# Nanobody mutations against HisH

Target, imidazole glycerol phosphate synthase subunit HisH: MLTVLDYGGGNLKSIVNALNAIGVSFRLTSKPEDILNADRLIFPGQGHFGQVMESLKFQGLAEPLKRRLNEGVPFLGICVGLQVLFDSSEEAPGVQGLGVFKGKNVRFRQGKIPQIGWNQIRTEKSNTLLSNDYFYFVNSFHVVPSDPAVVSATAEYHIPFTAAVEKGNIVATQFHPEKSGKTGQEVLRRWVESFKIEAEK
Starting design, a nanobody numbered sequentially along the chain shown: QVQLQESGGGLVQAGGSLRLSCAASGTISNIRNMGWYRQAPGKEREFVATIYRSGSTQYADSVKGRFTISRDNAKNTVYLQMNSLKPEDTAVYYCAVLEAYPGGYEYWGQGTQVTVSS

The two are predicted to dock like this:
């Protein structure tokens, strides 16, 4: 079962609409047992780093999620769902993230903050999910991995920054594919299709 | 299965140079990155350098300007030229090859010792 985390952090309408348009069966959950039994996970992007981490801990979701990520469950993180994979954020000093990746989130120092709108990413031509397309961004902070080999796409907003990371079965994007029109829909479709879906047979 | 073999390590005086090599014993069909990591005694393994299929490179701040990563696609080999070596560079150096999503296997070598004496 494809499982979308509902940690109480706002509007899930865009990701629900996108998954319905793809025609994949999924559930929304805030229950730890559903995370432990998920075949794949989506962590949709909503909210402040500190508030998201507090909500995960309060609901008992943080440890099950970290366990599943370490077990190699297919995972897609979107926006804050990318950021919480790292150790920390300038958005919430002293709050620990999930720490699946080493590194931290830092604030943009130039331009209008947040970055809002369409921006082009750069990726390797061999990337199976992404291409050099425009995607929708809405973020004041961006990840700085201690291991840059996990970076699978970059973008530029006055400085180069990480647009996506990839390691094992973990994929996460700073942009919102669910809000990026046809281009974003294709990314979601490719991600869904890259693993066998246990549909009703 | 694919095996990675590092070579070129050894003992060198501070300020000296070494060139590490890493060769794969088989085919890895969907390479995203090839790179180098290192681990000093009592420390966690840390990133050193990586090279993408396009030839783009990234380096740890501690080695920028001193180390150069390169690859030979025909020989399926990645190199690390290490110049201006410091005692702090003393570590076991590991080669890694990272496959692209989906699957995402990580292949690691056995490591080669680099020792920089002061």
């Amino acid at each position: 079962m494809l499982t979308v985390l509902d940690y109480g952090g706002g509007n899930l309408k865009s990701i629900v609409n996108a998954l319905n348009a793809i025609g994949v069966s999924f559930r929304l959950t805030s229950k730890p047992e559903d995370i432990l039994n998920a075949d794949r996970l989506i962590f949709p992007g909503q909210g402040h780093f500190g508030q998201v981490m507090e909500s995960l801990k309060f609901q008992g979701l943080a440890e099950p999620l970290k366990r599943r990520l370490n077990e190699g469950v297919p995972f897609l993180g979107i926006c804050v769902g990318l950021q919480v994979l790292f150790d920390s954020s300038e958005e919430a000093p002293g709050v620990q993230g999930l720490g699946v990746f080493k590194g931290k989130n830092v604030r943009f120092r130039q331009g209008k903050i947040p970055q809002i709108g369409w921006n082009q990413i750069r990726t390797e031509k061999s990337n199976t999910l992404l291409s050099n397309d425009y995607f929708y961004f809405v973020n004041s902070f961006h990840v700085v991995p201690s291991d840059p080999a996990v970076v699978s796409a970059t973008a530029e907003y006055h400085i180069p920054f990480t647009a996506a990371v990839e390691k094992g079965n973990i994929v996460a994007t700073q942009f919102h594919p669910e809000k990026s029109g046809k281009t974003g829909q294709e990314v979601l479709r490719r991600w869904v299709e890259s693993f066998k879906i246990e549909a009703e047979k | 299965q694919v095996q990675l073999q590092e070579s070129g390590g050894g003992l060198v005086q501070a300020g000296g140079s070494l060139r590490l090599s890493c060769a794969a014993s088989g085919t890895i069909s969907n390479i995203r990155n090839m790179g180098w990591y290192r681990q000093a005694p009592g420390k966690e393994r840390e990133f050193v350098a990586t090279i993408y299929r396009s030839g783009s490179t990234q380096y740890a701040d501690s080695v920028k300007g001193r180390f150069t990563i390169s690859r030979d696609n025909a020989k399926n080999t990645v190199y690390l030229q290490m110049n201006s070596l410091k005692p702090e560079d003393t570590a076991v150096y590991y080669c890694a090859v990272l496959e692209a999503y989906p699957g995402g296997y990580e292949y690691w070598g056995q490591g080669t010792q680099v020792t920089v004496s002061s």

Every structure here is computed, and whether a mutation helps or hurts binding is likewise a computational prediction that no measurement has confirmed.

## Trial 1: asparagine in place of Tyr101

Problem: The starting design is the first incumbent. Tyr101 sits in its CDR3 loop, and the mutation puts asparagine there, trading a large aromatic side chain for a small polar one. What does the swap do?

Solution: It is predicted to be strongly harmful, so the incumbent stays. Tyr101 packs against target residues Leu129, Glu166, Asn169, Val171, Trp191, Ser194 and Phe195. Its side chain hydrogen-bonds to Trp191 and Ser194, and its backbone to Thr128 and Glu166. With asparagine, the model finds no reliable placement, so the new contacts cannot be read. A likely reason is that asparagine is too small to fill the tyrosine's place.

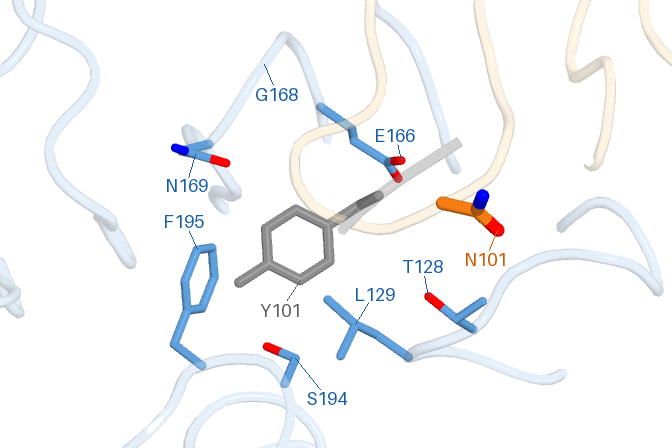
Asparagine in place of the binder's Tyr101, laid onto the earlier design's pose, with target residues Thr128, Leu129, Glu166, Gly168, Asn169, Ser194 and Phe195; old side chain gray, new one orange, target blue. Only one of the repeated predictions is pictured each time, with dashes for its possible hydrogen bonds; only those that persist from model to model count as bonds in the text.

## Trial 2: glycine in place of Tyr52, valine in place of Glu106

Problem: Two mutations arrive together. In CDR2, glycine replaces Tyr52 and removes its side chain; in CDR3, valine replaces Glu106 and removes a negative charge. Can the incumbent absorb both?

Solution: The pair is predicted to be strongly harmful, and neither mutation is kept. Tyr52 packs on the target's Glu124, and its side chain hydrogen-bonds to the backbone of Pro148 and Val151. Glu106 forms a salt bridge with the target's Lys167, which uncharged valine cannot do. The double mutant has no trustworthy modelled pose, and the trial cannot divide the blame.

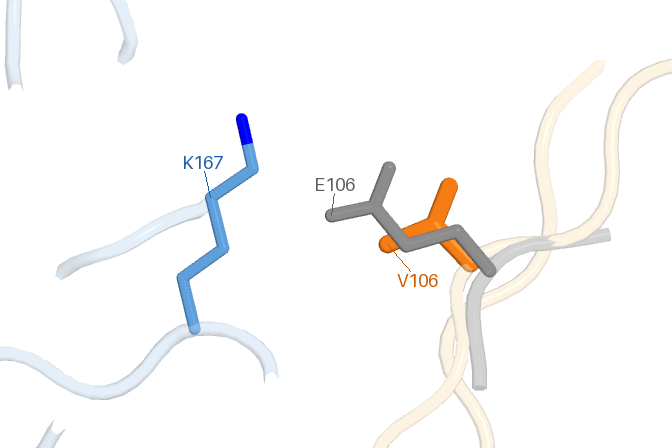
Valine in place of the binder's Glu106, laid onto the earlier design's pose, with target residue Lys167.

## Trial 3: alanine in place of Arg53, arginine in place of Leu98

Problem: This pair removes a positive charge from CDR2, with alanine in place of Arg53, and adds one to CDR3, with arginine in place of Leu98. Does it matter where the charge sits?

Solution: Together the mutations are predicted to be helpful, and both are carried forward in the new incumbent. Arg53 has only marginal contact with the target's Glu124 and Ser126, and Ala53 keeps a trace of contact with Glu124. Leu98 hardly meets Ala149, whereas Arg98 forms a salt bridge with the target's Asp147. That pairing of opposite charges may explain the gain, though Glu106 loses its salt bridge with Lys167 and the trial does not separate the two mutations.

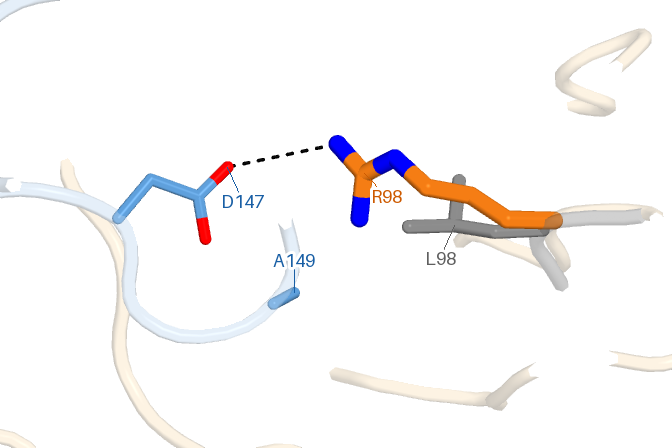
Arginine in place of the binder's Leu98, with target residues Asp147 and Ala149.

## Trial 4: leucine in place of Arg98

Problem: Leucine now returns in place of Arg98, while Ala53 stays. How much does the incumbent depend on the CDR3 arginine?

Solution: A great deal: the mutation is predicted to be strongly harmful, and Arg98 stays. Arg98 holds the salt bridge with the target's Asp147, and leucine has no charge with which to replace it. No dependable pose emerges for the variant. Because only this position changes, the trial isolates the value of Arg98 when Ala53 is present.

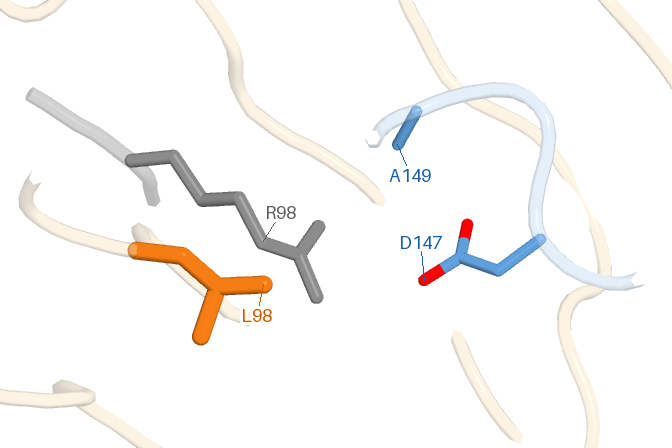
Leucine in place of the binder's Arg98, laid onto the earlier design's pose, with target residues Asp147 and Ala149.

## Trial 5: valine in place of Tyr101

Problem: Position 101 in CDR3 is tested again, this time with valine in place of Tyr101. Is a smaller, purely nonpolar side chain enough?

Solution: No, the mutation is predicted to be strongly harmful, and the incumbent is unchanged. Tyr101 still has its broad packing, including Leu129, Val171 and Phe195 of the target, and its side-chain hydrogen bonds to Trp191 and Ser194. Valine can offer nonpolar contact but no side-chain hydrogen bond, which may contribute to the loss. The model gives no settled pose from which to check.

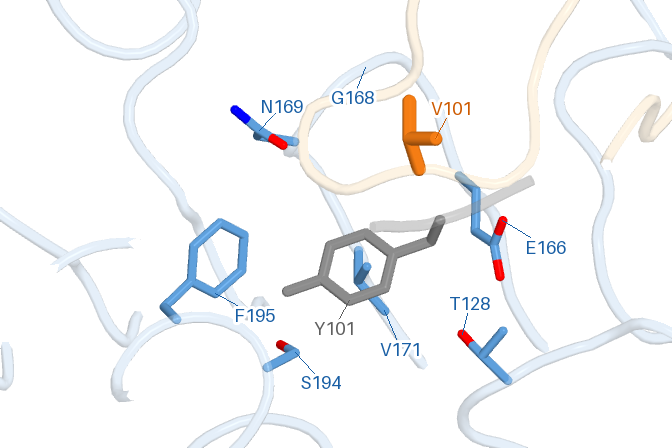
Valine in place of the binder's Tyr101, laid onto the earlier design's pose, with target residues Thr128, Glu166, Gly168, Asn169, Val171, Ser194 and Phe195.

## Trial 6: methionine in place of Thr50, leucine in place of Glu106

Problem: Methionine replaces Thr50 in CDR2 and leucine replaces Glu106 in CDR3. Both new side chains are nonpolar, and methionine is also larger than threonine. Does the interface welcome them?

Solution: The pair is predicted to be strongly harmful, so both mutations are dropped. Thr50 packs on the target's Ala149, and Glu106 lies against Lys167. Leucine gives up a negative charge beside that lysine, a plausible cost, but the trial cannot say which mutation does the damage. The variant's pose is too uncertain to show new contacts.

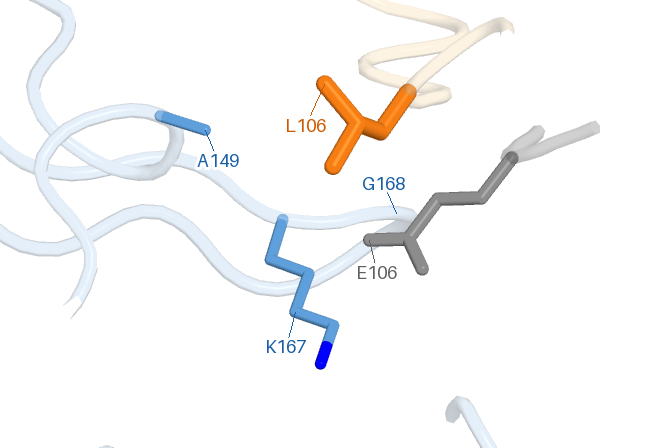
Leucine in place of the binder's Glu106, with target residues Ala149, Lys167 and Gly168.

## Trial 7: valine in place of Gln58

Problem: Gln58 lies in CDR2, and valine takes its place. Is a compact nonpolar side chain better here than a longer polar one?

Solution: The mutation is predicted to be helpful, and Val58 joins Ala53 and Arg98 in the incumbent. Gln58 makes only slight contact with the target's Pro148, while Val58 packs against it. The likely reason is simple: a nonpolar side chain suits a nonpolar proline.

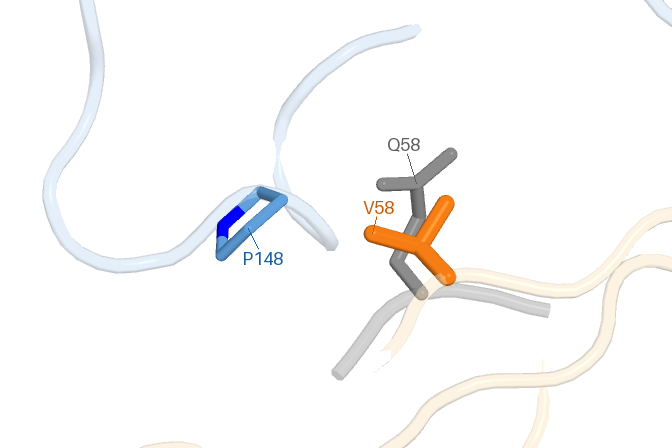
Valine in place of the binder's Gln58, with target residue Pro148.

## Trial 8: methionine in place of Thr50, tryptophan in place of Arg98

Problem: Methionine again replaces Thr50, now together with tryptophan in place of Arg98. Can a large aromatic side chain do the arginine's work?

Solution: The combination is predicted to be strongly harmful, and the incumbent keeps Thr50 and Arg98. Met50 still packs on the target's Ala149, and Trp98 packs there too, but the salt bridge to Asp147 is gone. Glu106 regains its salt bridge with Lys167, while the side chains of Asn33 and Tyr52 lose hydrogen bonds to the backbone of Ala149 and Val151 respectively. Losing the charge pair with Asp147 is a likely cost, although Met50 may share the blame.

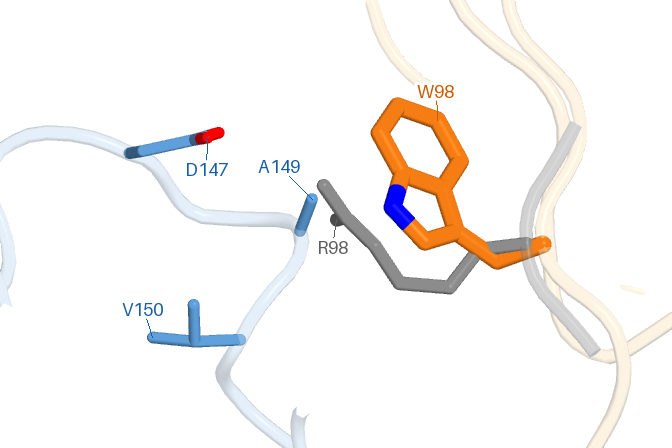
Tryptophan in place of the binder's Arg98, with target residues Asp147, Ala149 and Val150.

## Trial 9: glycine in place of Ser56

Problem: Ser56 is a small polar residue in CDR2. What happens when glycine removes its side chain?

Solution: Very little: the mutation is predicted to be harmless, and it is not adopted. Ser56 only grazes the target's Glu124, and Gly56 has no lasting contact, so there is little to lose directly. Elsewhere, Arg32 gives up side-chain hydrogen bonds to the backbone of Val151 and Glu166 but packs on Ser152.

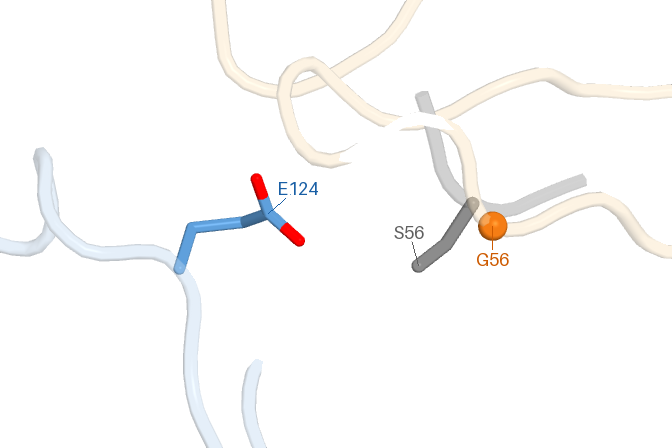
Glycine in place of the binder's Ser56, with target residue Glu124.

## Trial 10: lysine in place of Arg32, arginine in place of Tyr101

Problem: Lysine replaces Arg32 in CDR1, keeping the positive charge, while arginine replaces Tyr101 in CDR3, exchanging an aromatic ring for a charge. Where does the balance fall?

Solution: The pair is predicted to be harmless, and the incumbent keeps Arg32 and Tyr101. Lys32 hydrogen-bonds to the backbone of the target's Ala149, Val150, Val151 and Glu166 and packs on Ser152, but the salt bridge with Glu166 disappears. Arg101 packs only on Thr128, far less than Tyr101 does. Partial compensation comes from nearby: Ile31's backbone hydrogen-bonds to Ser126, Ala100 packs on Ser126, and Pro102 exchanges Thr128 for Leu129. Gly103, however, loses a backbone hydrogen bond to Asn169.

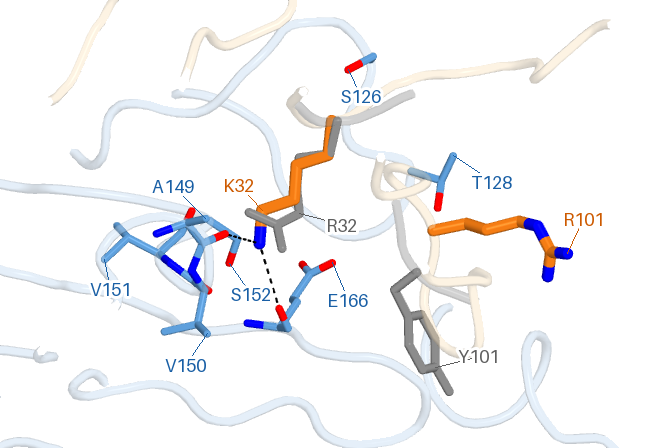
Arginine in place of the binder's Tyr101 and lysine in place of its Arg32, with target residues Ser126, Thr128, Ala149, Val150, Val151, Ser152 and Glu166.

## Trial 11: asparagine in place of Tyr101

Problem: The mutation from the first trial returns, asparagine in place of Tyr101, but the incumbent now carries Ala53, Arg98 and Val58. Does the background change the answer?

Solution: It does. The mutation is now predicted to be helpful, and Asn101 is carried forward. This is not obvious from the contacts: Tyr101's extensive packing and hydrogen bonds give way to slight contact with the target's Thr128 and Glu166. Arg32 also loses its salt bridge with Glu166 and a hydrogen bond to the backbone of Val151. In return, Ile31's backbone hydrogen-bonds to Ser126, Arg32 packs on Ser152, and Ala100 packs on Ser126. These gains do not clearly outweigh the losses, so the improvement remains unexplained.

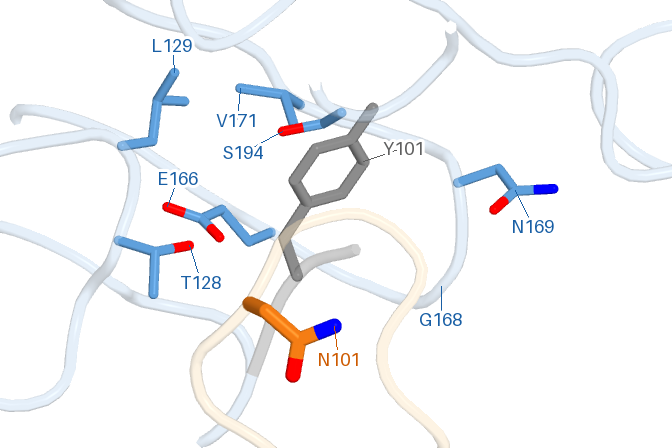
Asparagine in place of the binder's Tyr101, with target residues Thr128, Leu129, Glu166, Gly168, Asn169, Val171 and Ser194.

## Trial 12: lysine in place of Tyr52

Problem: Tyr52 in CDR2 lies near an acidic target residue. Would lysine, with its positive charge, serve better there?

Solution: The mutation is predicted to be strongly harmful, so Tyr52 remains. Lys52 still packs on the target's Glu124, but the tyrosine's side-chain hydrogen bonds to the backbone of Pro148 and Val151 are lost. Ile31's hydrogen bond to Ser126 goes as well, and Arg32 packs on Glu166 instead of Ser152. A favorable charge near Glu124 apparently does not make up for the missing hydrogen bonds.

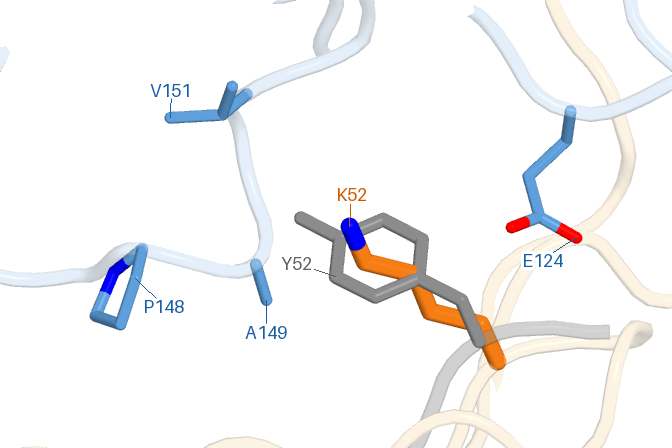
Lysine in place of the binder's Tyr52, with target residues Glu124, Pro148, Ala149 and Val151.

## Trial 13: glutamate in place of Arg98

Problem: Glutamate replaces Arg98 in CDR3, reversing the charge. The target has both acidic and basic residues nearby, so which matters more?

Solution: The reversal is predicted to be strongly harmful, and Arg98 stays. Arg98 pairs with the target's Asp147 despite sitting close to the like-charged Lys167. Glutamate might suit that lysine, but it carries the same charge as Asp147, and repulsion there is a likely reason for the loss. The model does not commit to a pose for the variant.

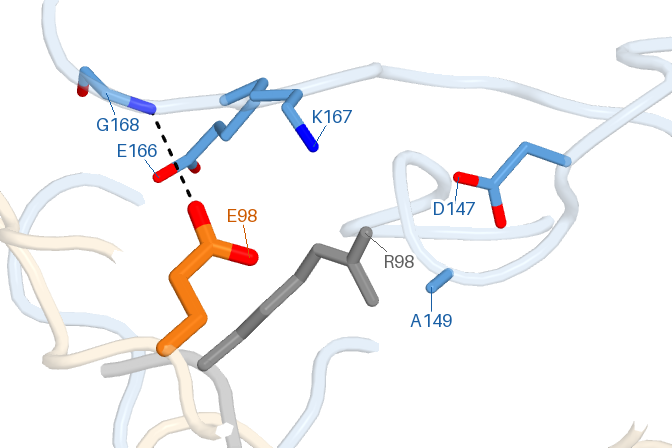
Glutamate in place of the binder's Arg98, with target residues Asp147, Ala149, Glu166, Lys167 and Gly168.

## Trial 14: aspartate in place of Tyr52

Problem: Position 52 in CDR2 now receives aspartate in place of Tyr52, a smaller side chain with a negative charge. Is it tolerated?

Solution: It is predicted to be strongly harmful, and the incumbent keeps its tyrosine. Tyr52 packs on Glu124 and hydrogen-bonds to the backbone of Pro148 and Val151. Aspartate instead brings a negative charge towards the target's negative Glu124, which probably counts against it. Its actual contacts stay unknown, since the predicted pose is unreliable.

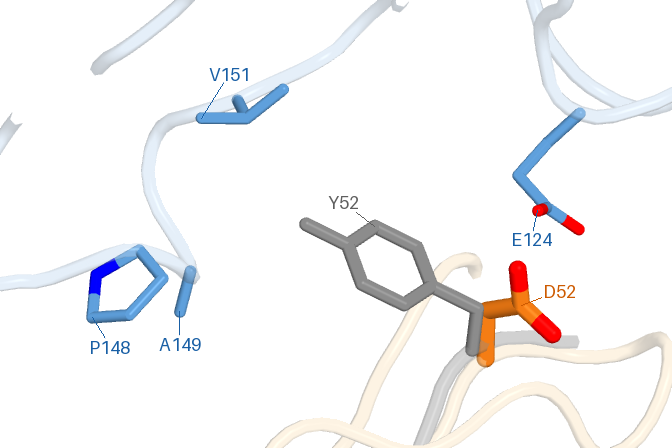
Aspartate in place of the binder's Tyr52, laid onto the earlier design's pose, with target residues Glu124, Pro148, Ala149 and Val151.

## Trial 15: valine in place of Tyr52

Problem: Valine in place of Tyr52 avoids any charge and keeps a nonpolar surface. Is that sufficient in CDR2?

Solution: It is not; the mutation is predicted to be strongly harmful and is rejected. Val52 still packs on the target's Glu124, but it cannot replace the tyrosine's side-chain hydrogen bonds to Pro148 and Val151, the likeliest cost. Asn101 gains a hydrogen bond to Thr128, while Ile31 loses its bond to Ser126 and Arg32 its packing on Ser152.

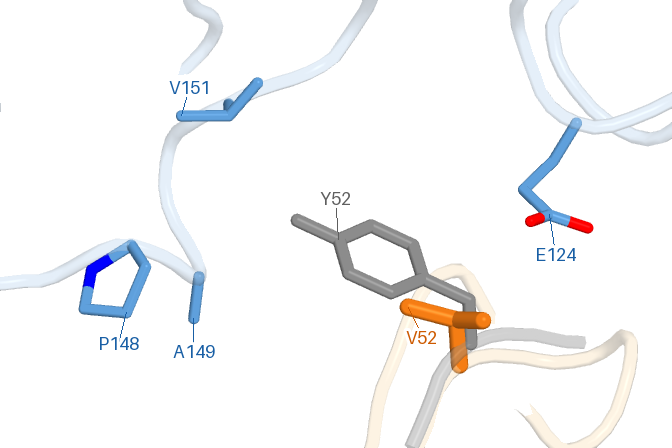
Valine in place of the binder's Tyr52, with target residues Glu124, Pro148, Ala149 and Val151.

## Trial 16: serine in place of Gly103

Problem: Gly103 sits in CDR3 and has no side chain. Serine adds a small polar one. Is there room for it?

Solution: The mutation is predicted to be strongly harmful, and Gly103 is retained. Its backbone hydrogen-bonds to the backbone of the target's Gly168; Ser103 loses that bond and only brushes Asn169. Ala100 and Pro102 also lose packing on Ser126 and Leu129. Arg32 regains a salt bridge with Glu166, and Asn101 forms hydrogen bonds to Thr128 and Glu166, yet these do not rescue the prediction. Even a small added side chain may be unwelcome here.

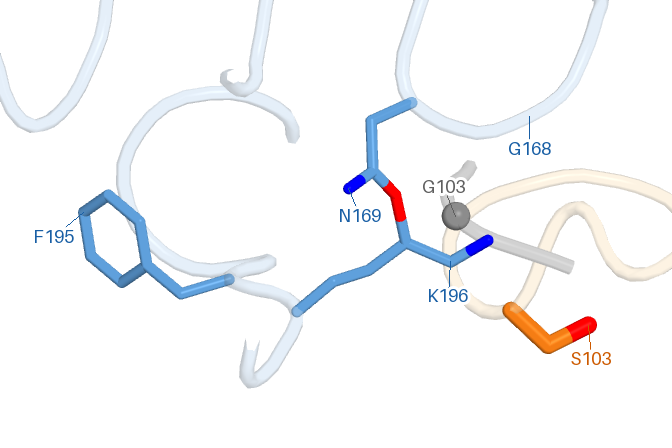
Serine in place of the binder's Gly103, with target residues Gly168, Asn169, Phe195 and Lys196.

## The best design

The incumbent after the last trial is the best overall, and it is predicted to bind far better than the starting design. It carries Ala53, Val58, Arg98 and Asn101.

Final design: QVQLQESGGGLVQAGGSLRLSCAASGTISNIRNMGWYRQAPGKEREFVATIYASGSTVYADSVKGRFTISRDNAKNTVYLQMNSLKPEDTAVYYCAVREANPGGYEYWGQGTQVTVSS

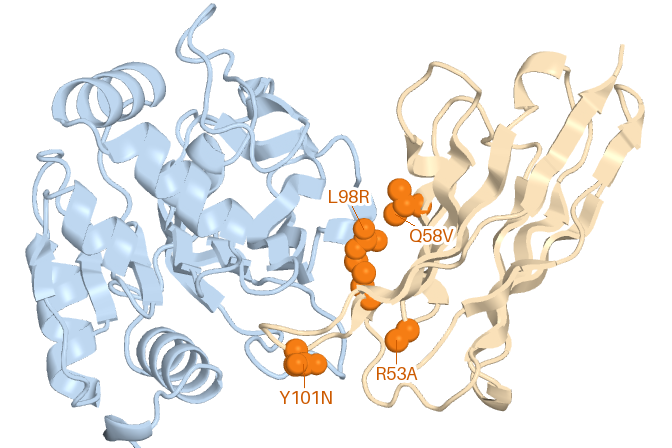
The whole final complex, with the target pale blue, the binder pale orange and the side chains that differ from the start shown as orange spheres.

## What this target wants from a binder

Which positions carry the interface? The predictions favor tyrosine at 52 and arginine at 98 most consistently. Position 52 appears to need both contact with the target's Glu124 and side-chain hydrogen bonds to the backbone of Pro148 and Val151: lysine, valine and aspartate each fail alone, and glycine fails alongside another mutation. Position 98 favors a positive charge facing Asp147. Leucine and glutamate fail there alone, as does tryptophan when paired with Met50.

What suits the neighboring positions? A compact nonpolar side chain is favored at 58, against Pro148, and glycine at 103, where serine is costly. Position 56 seems undemanding, since glycine changes little.

What calls for caution? Position 101 depends on its background: asparagine is harmful in the starting design but helpful once Ala53, Arg98 and Val58 are present, and no trial shows which of them makes the difference. Replacing Thr50 or Glu106 appears only in harmful pairs, so keeping them is prudent rather than proven necessary. Alanine at 53 is likewise never tested by itself. Overall, the predictions advise against giving up the charge pair with Asp147, the tyrosine at 52 or the bare glycine at 103.